Mutations in a nanobody designed against a Citrobacter DUF1883 protein

The target was a DUF1883 domain-containing protein from Citrobacter.

Target sequence: MSHIHSREHMDDGNVVTVQCSHQINVLLMDDSNYSSYKRGGRCTYYGGFYERFPANIAVPHSGFWNVVLALPAGHRANIRYSINVI

Starting nanobody sequence, numbered sequentially rather than by an antibody scheme: QVKLQESGGGLVQPGESLTLSCAVSVRLYTVFITGWYRQAPGKQREMVASINMIGITNYLDSVKGRFTVSRDNTKNTVKLQMNSLKPEDTAIYYCNAVRQYGGKNYDYWGQGTQVTVSS

Co-folded model of the target and the binder:
């Protein structure tokens, strides 16, 4: 496994705020897209690769959302991070 | 603009191997899925191998165990190792990269490289 995952309910107008010690992919996706992501298939998400923090991702609509922090393939590190919904 | 440049194609005998390489003009860290498609004359383009941003791979059933896709984020290259080649592998092979913006996938394609396996 090479990613951090958090699932929680969020409302329209919320913002996901991520702090991280490393440059990393920060992705926000619904349940069906998270399932496709885990299988290596095509999916849609919000966010992307961040070099600077905090990373802020607006929640597109109310519902359950999955936040993923993923190092690039072939990279491993002990990372320090926080994920907040405000 | 994402540019993709394939190399490594050619004419080989059955059972031989080839390595295809694809140079990608953007950092691979920004590419969600990348891989290889192929198209033989009169057939539809088909996915041969893909690898996502965390290294999960998918393969066309007929190439499983013979082909291996890899990505090198440091060198910005995507490779396809093709072993035990068969005449039915003859096709133009295309490098593909997928980037995503605002929940929408955008595909980018190379010009293709010909692989011919003689009978």

All structures and binding effects described here were predicted, not measured.

The first variant combined Y29H and I33L in CDR1 and ranked about level with the starting design, which remained the baseline. H29 kept the contacts of Y29 with target F49 and P72 but lost its hydrogen bond to H75. L33 still touched target R42, though no longer G41. Together, these fairly conservative replacements appeared to be tolerated.

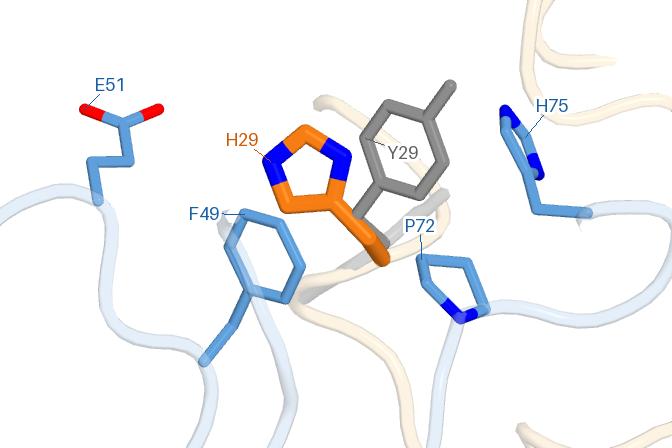
Y29H near target F49, E51, P72 and H75, with the old side chain gray, the new one orange and target residues blue, as in all close-ups. These views use one predicted model apiece and draw its polar contacts as dashes; the text follows the consensus of the predictions, so the two can differ.

D107Y, in CDR3, was predicted to be very harmful. D107 had formed a salt bridge with target R42, and the variant could not be placed reliably on the target. Tyrosine is larger and uncharged, so the result suggested that this arginine needed an acidic partner.

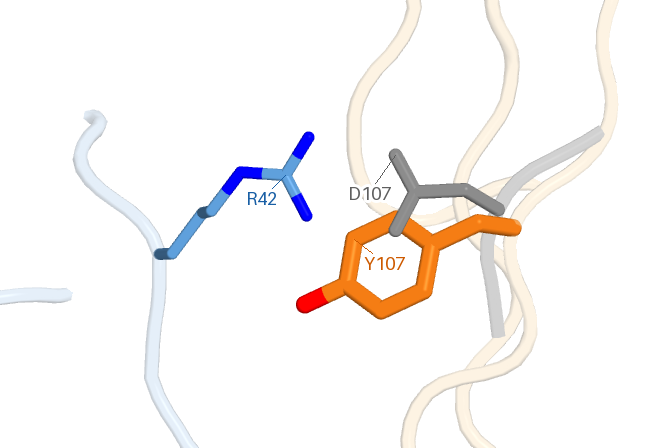
D107Y beside target R42, overlaid on the baseline pose.

With I54N and D107W, computed binding fell sharply and no dependable binding mode emerged. I54, in CDR2, had rested against target Y37 and A70, a largely nonpolar patch less suited to asparagine. Tryptophan could not replace the salt bridge to target R42. Either change might have been responsible.

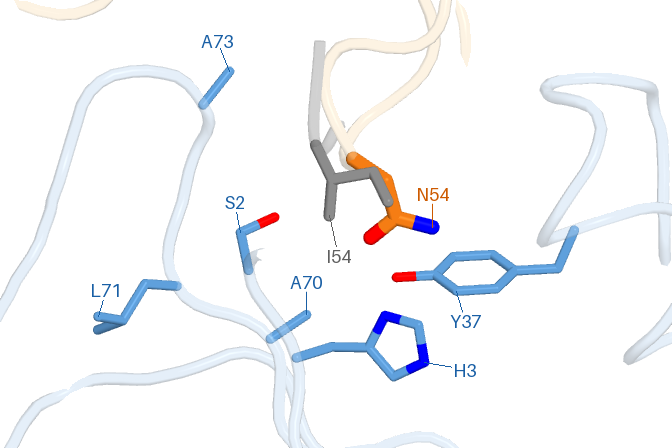
I54N near target Y37, A70 and A73, overlaid on the baseline pose.

The CDR2 pair M53Y and N58E scored far below the baseline, leaving the binding geometry uncertain. M53 had fitted against target N25, L27 and Y45, where a rigid ring might be harder to accommodate than flexible methionine. N58 had hydrogen-bonded to the backbone of target R39 and G40, and glutamate lacks its amide donor. The two effects were not separated.

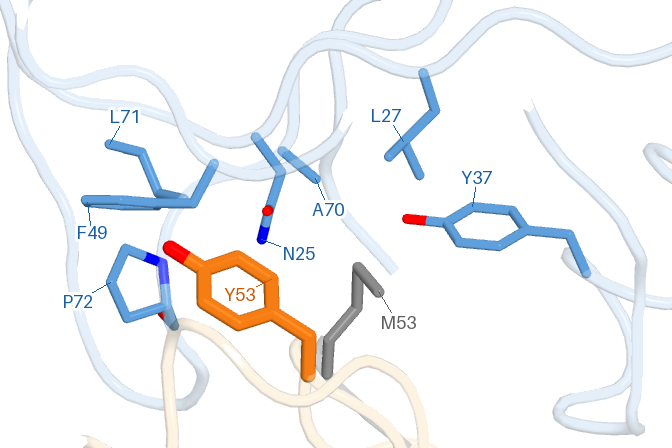
M53Y among target N25, L27, Y37, F49 and A70.

I33N made the nanobody less likely to bind, by the model. I33 had lain against target G41 and R42, whereas N33 made no persistent contact. Hydrogen bonds from nanobody framework Y37 to target R42 and from nanobody N58 to the target R39 backbone also disappeared. A nonpolar side chain here probably helped seat the target loop against its other partners.

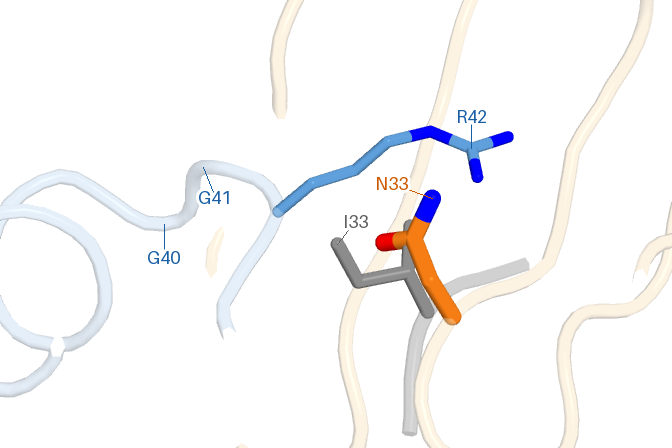
I33N beside target G40, G41 and R42.

Computed binding went down steeply with I54R and G103D, and the complex was not reliably modelled. Arginine put a charge where I54 had met target Y37 and A70. G103, in CDR3, had shared a backbone hydrogen bond with target Y45, a close approach that an added side chain might obstruct. Neither explanation was tested alone.

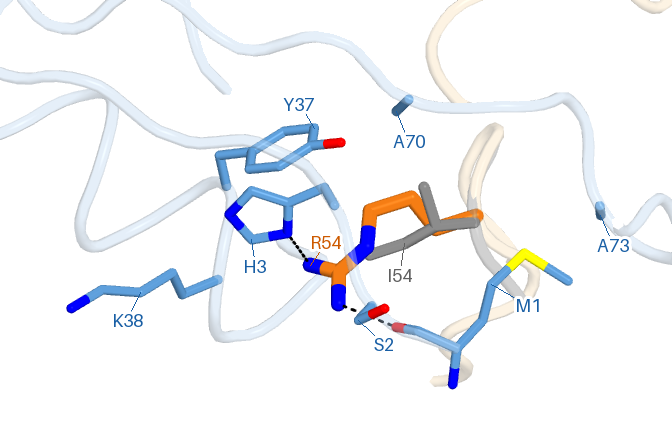
I54R near target H3, Y37, K38 and A70.

G103E with D107N also ranked far lower and gave no trustworthy pose. Glutamate added bulk and charge at the backbone pairing with target Y45. Asparagine preserved the size of D107 but removed the charge facing target R42. The result was consistent with a need for that salt bridge, although G103E could have contributed as well.

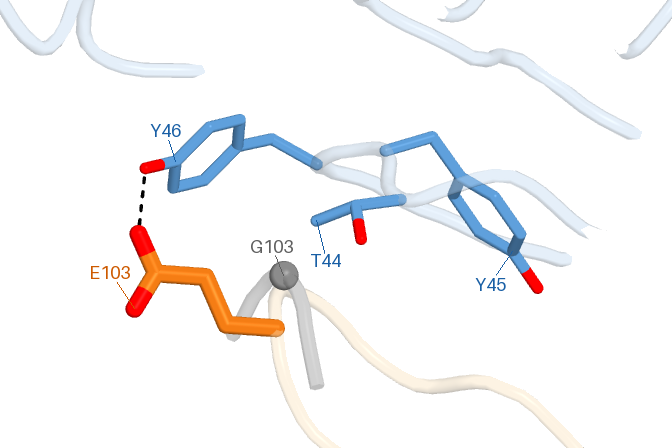
G103E beside target T44, Y45 and Y46.

V98P and G102A, both in CDR3, were together predicted to be strongly harmful, with the nanobody's placement unresolved. V98 had only grazed target R42, and G102 had only grazed Y45 and Y46, so lost contacts explained little. Proline restricts the backbone and removes its hydrogen-bond donor, and may have distorted the base of CDR3.

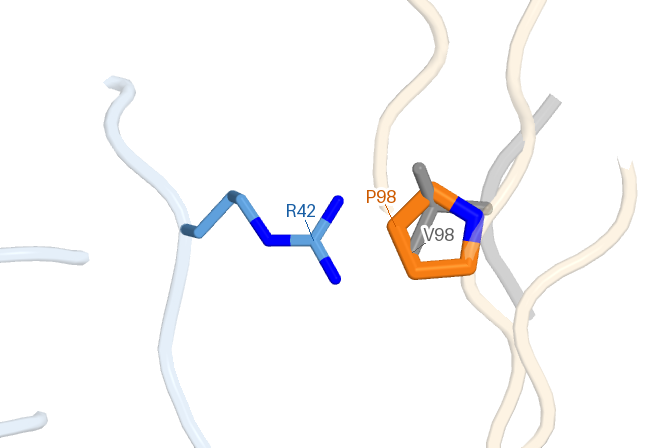
V98P near target R42.

The single mutation Y29F scored far below the baseline and left no well-defined complex. It removed only the hydroxyl from a residue that had contacted target F49 and P72 and hydrogen-bonded to H75. However, the Y29H variant had lost that bond without a penalty, so the contacts did not explain the size of this drop.

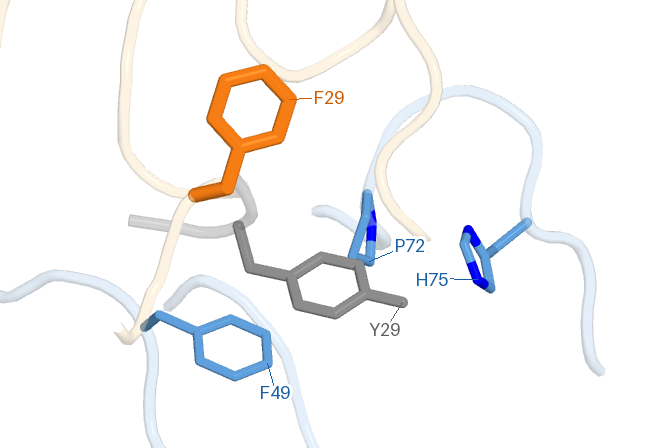
Y29F near target F49, P72 and H75, overlaid on the baseline pose.

N96S with G102Y left computed binding essentially unchanged and was not retained. The original CDR3 residues had made marginal contacts, N96 with target R42 and G102 with Y45 and Y46, and neither replacement engaged the target consistently. Nanobody R71 and V98 gained contacts with target A73 and R42, respectively, while hydrogen bonds from nanobody Y37 to target R42 and from N58 to the target G40 backbone were lost. These shifts may have offset one another.

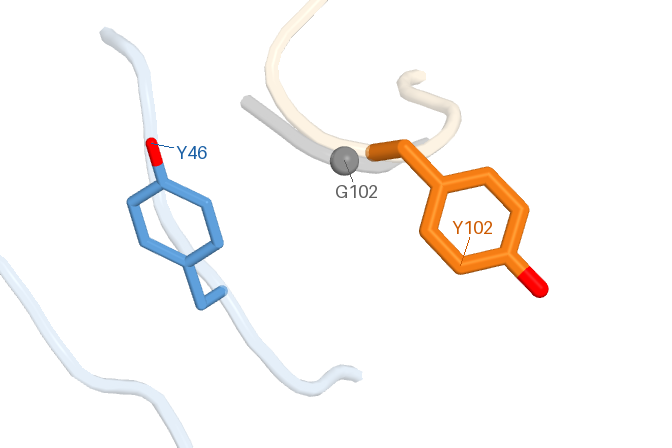
G102Y near target Y46.

The variant carrying N52E and G55L in CDR2 was much less likely to bind, by the model, and could not be positioned with confidence. N52 had lightly touched target Y37 and G40, and G55 had lightly touched A73. Such weak contacts offered little explanation, though larger side chains might have crowded the interface or altered the CDR2 turn.

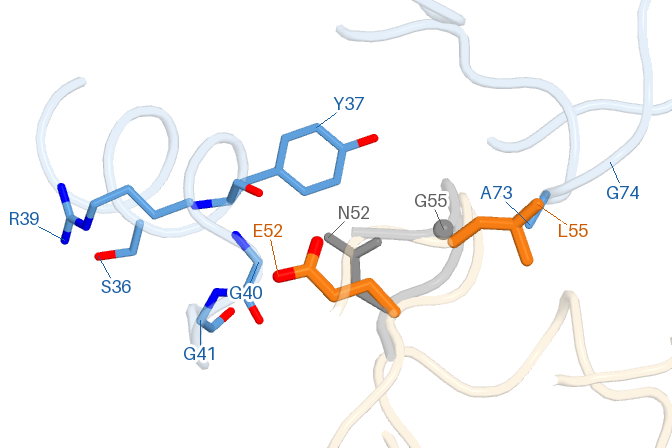
N52E and G55L near target Y37, G40, A73 and G74, overlaid on the baseline pose.

F32S, in CDR1, ranked higher and became the new baseline. F32 had contacted target R42, C43 and Y45, while S32 touched only Y45, and nanobody I33 lost its contact with R42. In exchange, nanobody R27 reached target F49, Y29 made a backbone hydrogen bond to target N25, and N52 hydrogen-bonded to the target Y37 backbone. Removing the ring apparently let the surrounding loops settle more favorably.

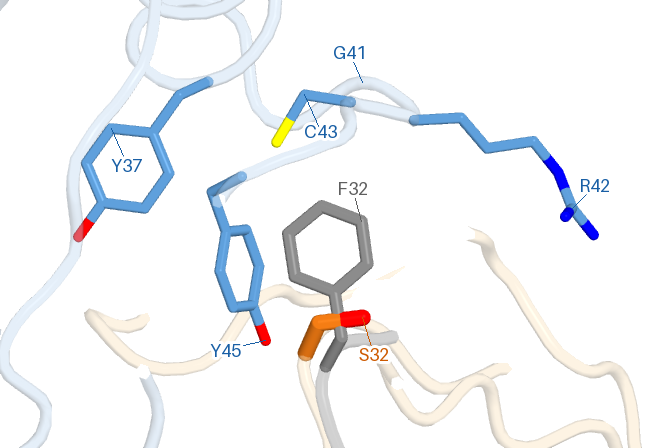
F32S beside target Y37, R42, C43 and Y45.

N52W sent computed binding far down, and no reliable arrangement of the two proteins was found. In the new baseline, N52 had hydrogen-bonded to the backbone of target Y37 and lain against G40. A small polar amide probably suited this close approach to the backbone much better than a bulky indole.

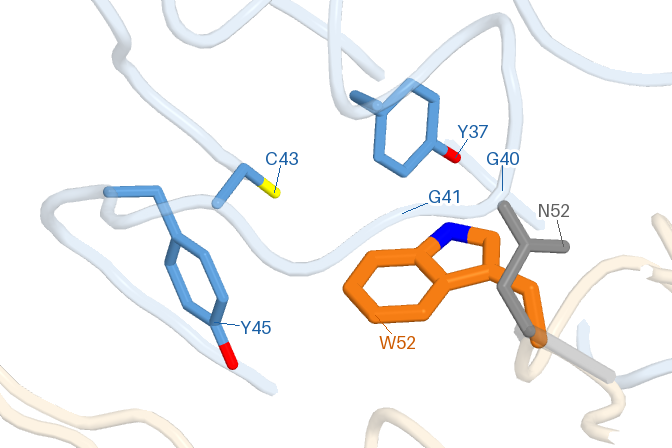
N52W among target Y37, G40, G41 and Y45.

N58Q was predicted to be harmless but offered no gain, and N58 was kept. The longer amide retained the hydrogen bond to the target R39 backbone, while the bond to G40 gave way to a simple contact. Nanobody I54 also lost touch with target A70. The position seemed to tolerate extra length when the amide was preserved.

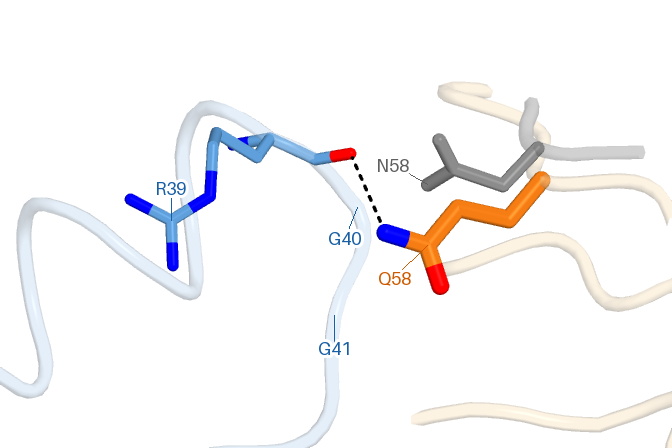
N58Q beside target R39, G40 and G41.

Shortening a CDR3 side chain with Q100N raised computed binding, and the mutation joined F32S in the baseline. In the preceding baseline, Q100 had rested on target T44 and Y45. N100 kept the Y45 contact and added a hydrogen bond to its backbone. The shorter amide was presumably better placed, outweighing the loss of contacts between nanobody R27 and target F49 and between nanobody I54 and target A70.

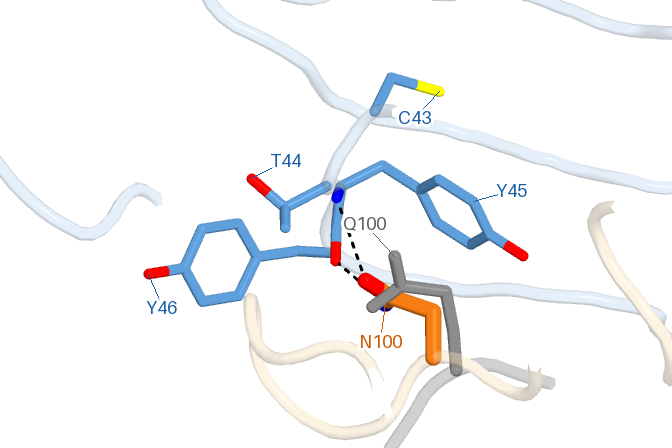
Q100N beside target C43, T44, Y45 and Y46.

S32Y scored below this baseline. Like serine, tyrosine touched target Y45, and it added a contact and a backbone hydrogen bond at C43, while nanobody I33 regained target R42. However, nanobody N100 lost its hydrogen bond to the target Y45 backbone. Taken with F32S, this suggested that a ring at position 32 hindered the fit of its neighbors despite making more contacts itself.

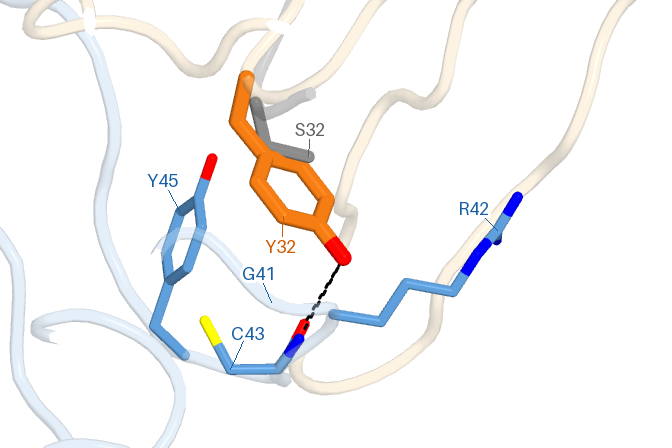
S32Y beside target G41, R42, C43 and Y45.

V31I, in CDR1, made no appreciable difference to the ranking and was not carried forward. Neither valine nor isoleucine held a lasting contact with the target, which probably explained the tolerance. Nanobody R27 regained its contact with target F49 without evident benefit.

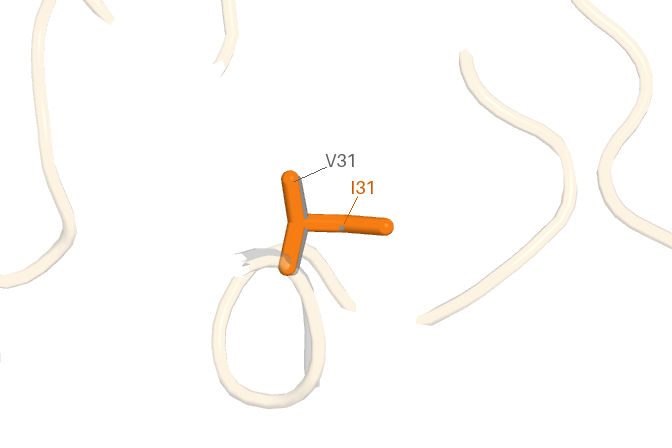
V31I, with no target residue close enough to be drawn.

Y29I with G102D was predicted to be helpful, and both entered the baseline. I29 kept the tyrosine's contacts with target F49 and P72 and made a backbone hydrogen bond to N25, so an aromatic ring was evidently dispensable. D102 lay against target Y46, which glycine had only brushed. Nanobody R27 gained contact with target F49, and both M53 and I54 with target A70. The gain could not be assigned to either mutation alone.

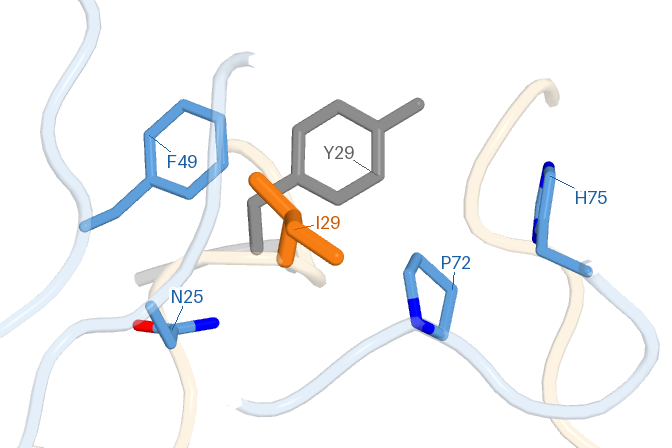
Y29I near target N25, F49, P72 and H75.

I33R with N100M ranked far lower and was discarded. Whereas I33 had touched target G41, R33 hydrogen-bonded to the G40 backbone but brought its positive charge against R42. M100 contacted target T44 and Y45 without the hydrogen bond that N100 had made. The backbone pairing of nanobody G103 with target Y45 was lost, as was the contact of nanobody R27 with target F49. Charge repulsion and lost hydrogen bonds were both plausible causes.

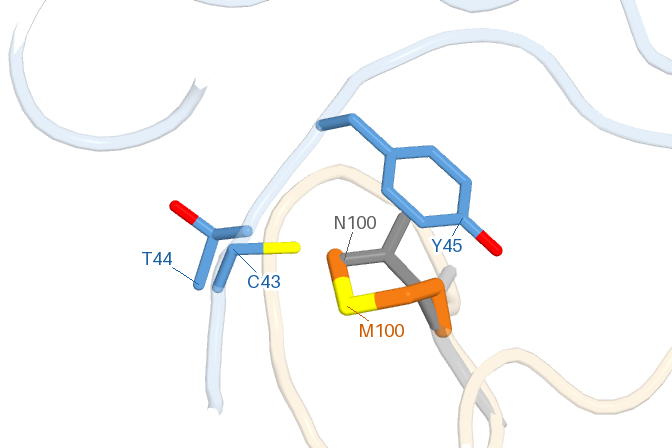
N100M beside target C43, T44 and Y45.

The best design carried Y29I, F32S, Q100N and G102D. It ranked far above the starting nanobody, and its interface was predicted with confidence.

Final sequence: QVKLQESGGGLVQPGESLTLSCAVSVRLITVSITGWYRQAPGKQREMVASINMIGITNYLDSVKGRFTVSRDNTKNTVKLQMNSLKPEDTAIYYCNAVRNYDGKNYDYWGQGTQVTVSS

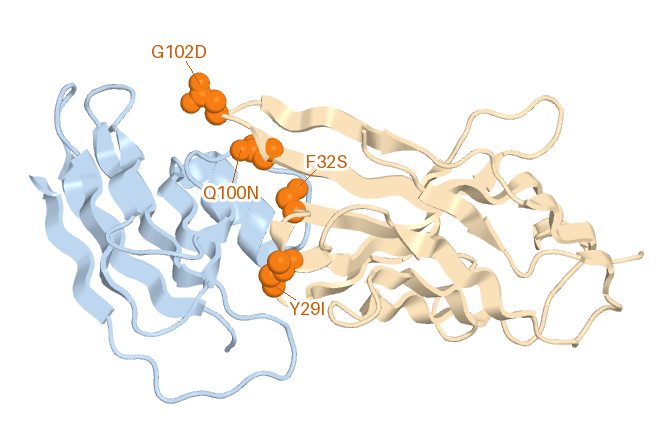
The final complex, with the target pale blue, the nanobody pale orange and side chains that differ from the start as orange spheres.

Overall, the predictions favored a nanobody that followed the exposed target backbone from Y37 to Y45 with compact hydrogen-bonding groups. Nanobody N52 and N58 served the Y37 to G40 stretch, N105 bonded to target C43, and N100 and the backbone of G103 bonded to target Y45. Target R42 was best met by an acid at nanobody position 107, supported by framework Y37, with a nonpolar residue at 33 nearby. Nanobody M53 and I54 covered the patch around target L27, Y37 and A70, I29 covered target F49 and P72, and R27 paired with target E51, although these preferences were not individually established.

The predictions also favored a small residue at nanobody position 32. They argued against rings there, bulk at 52, asparagine at 33, phenylalanine at 29 and loss of the acid at 107. Combined mutations gave more tentative warnings against positive charge near target R42, polar residues at nanobody position 54, proline at 98 and replacement of G103.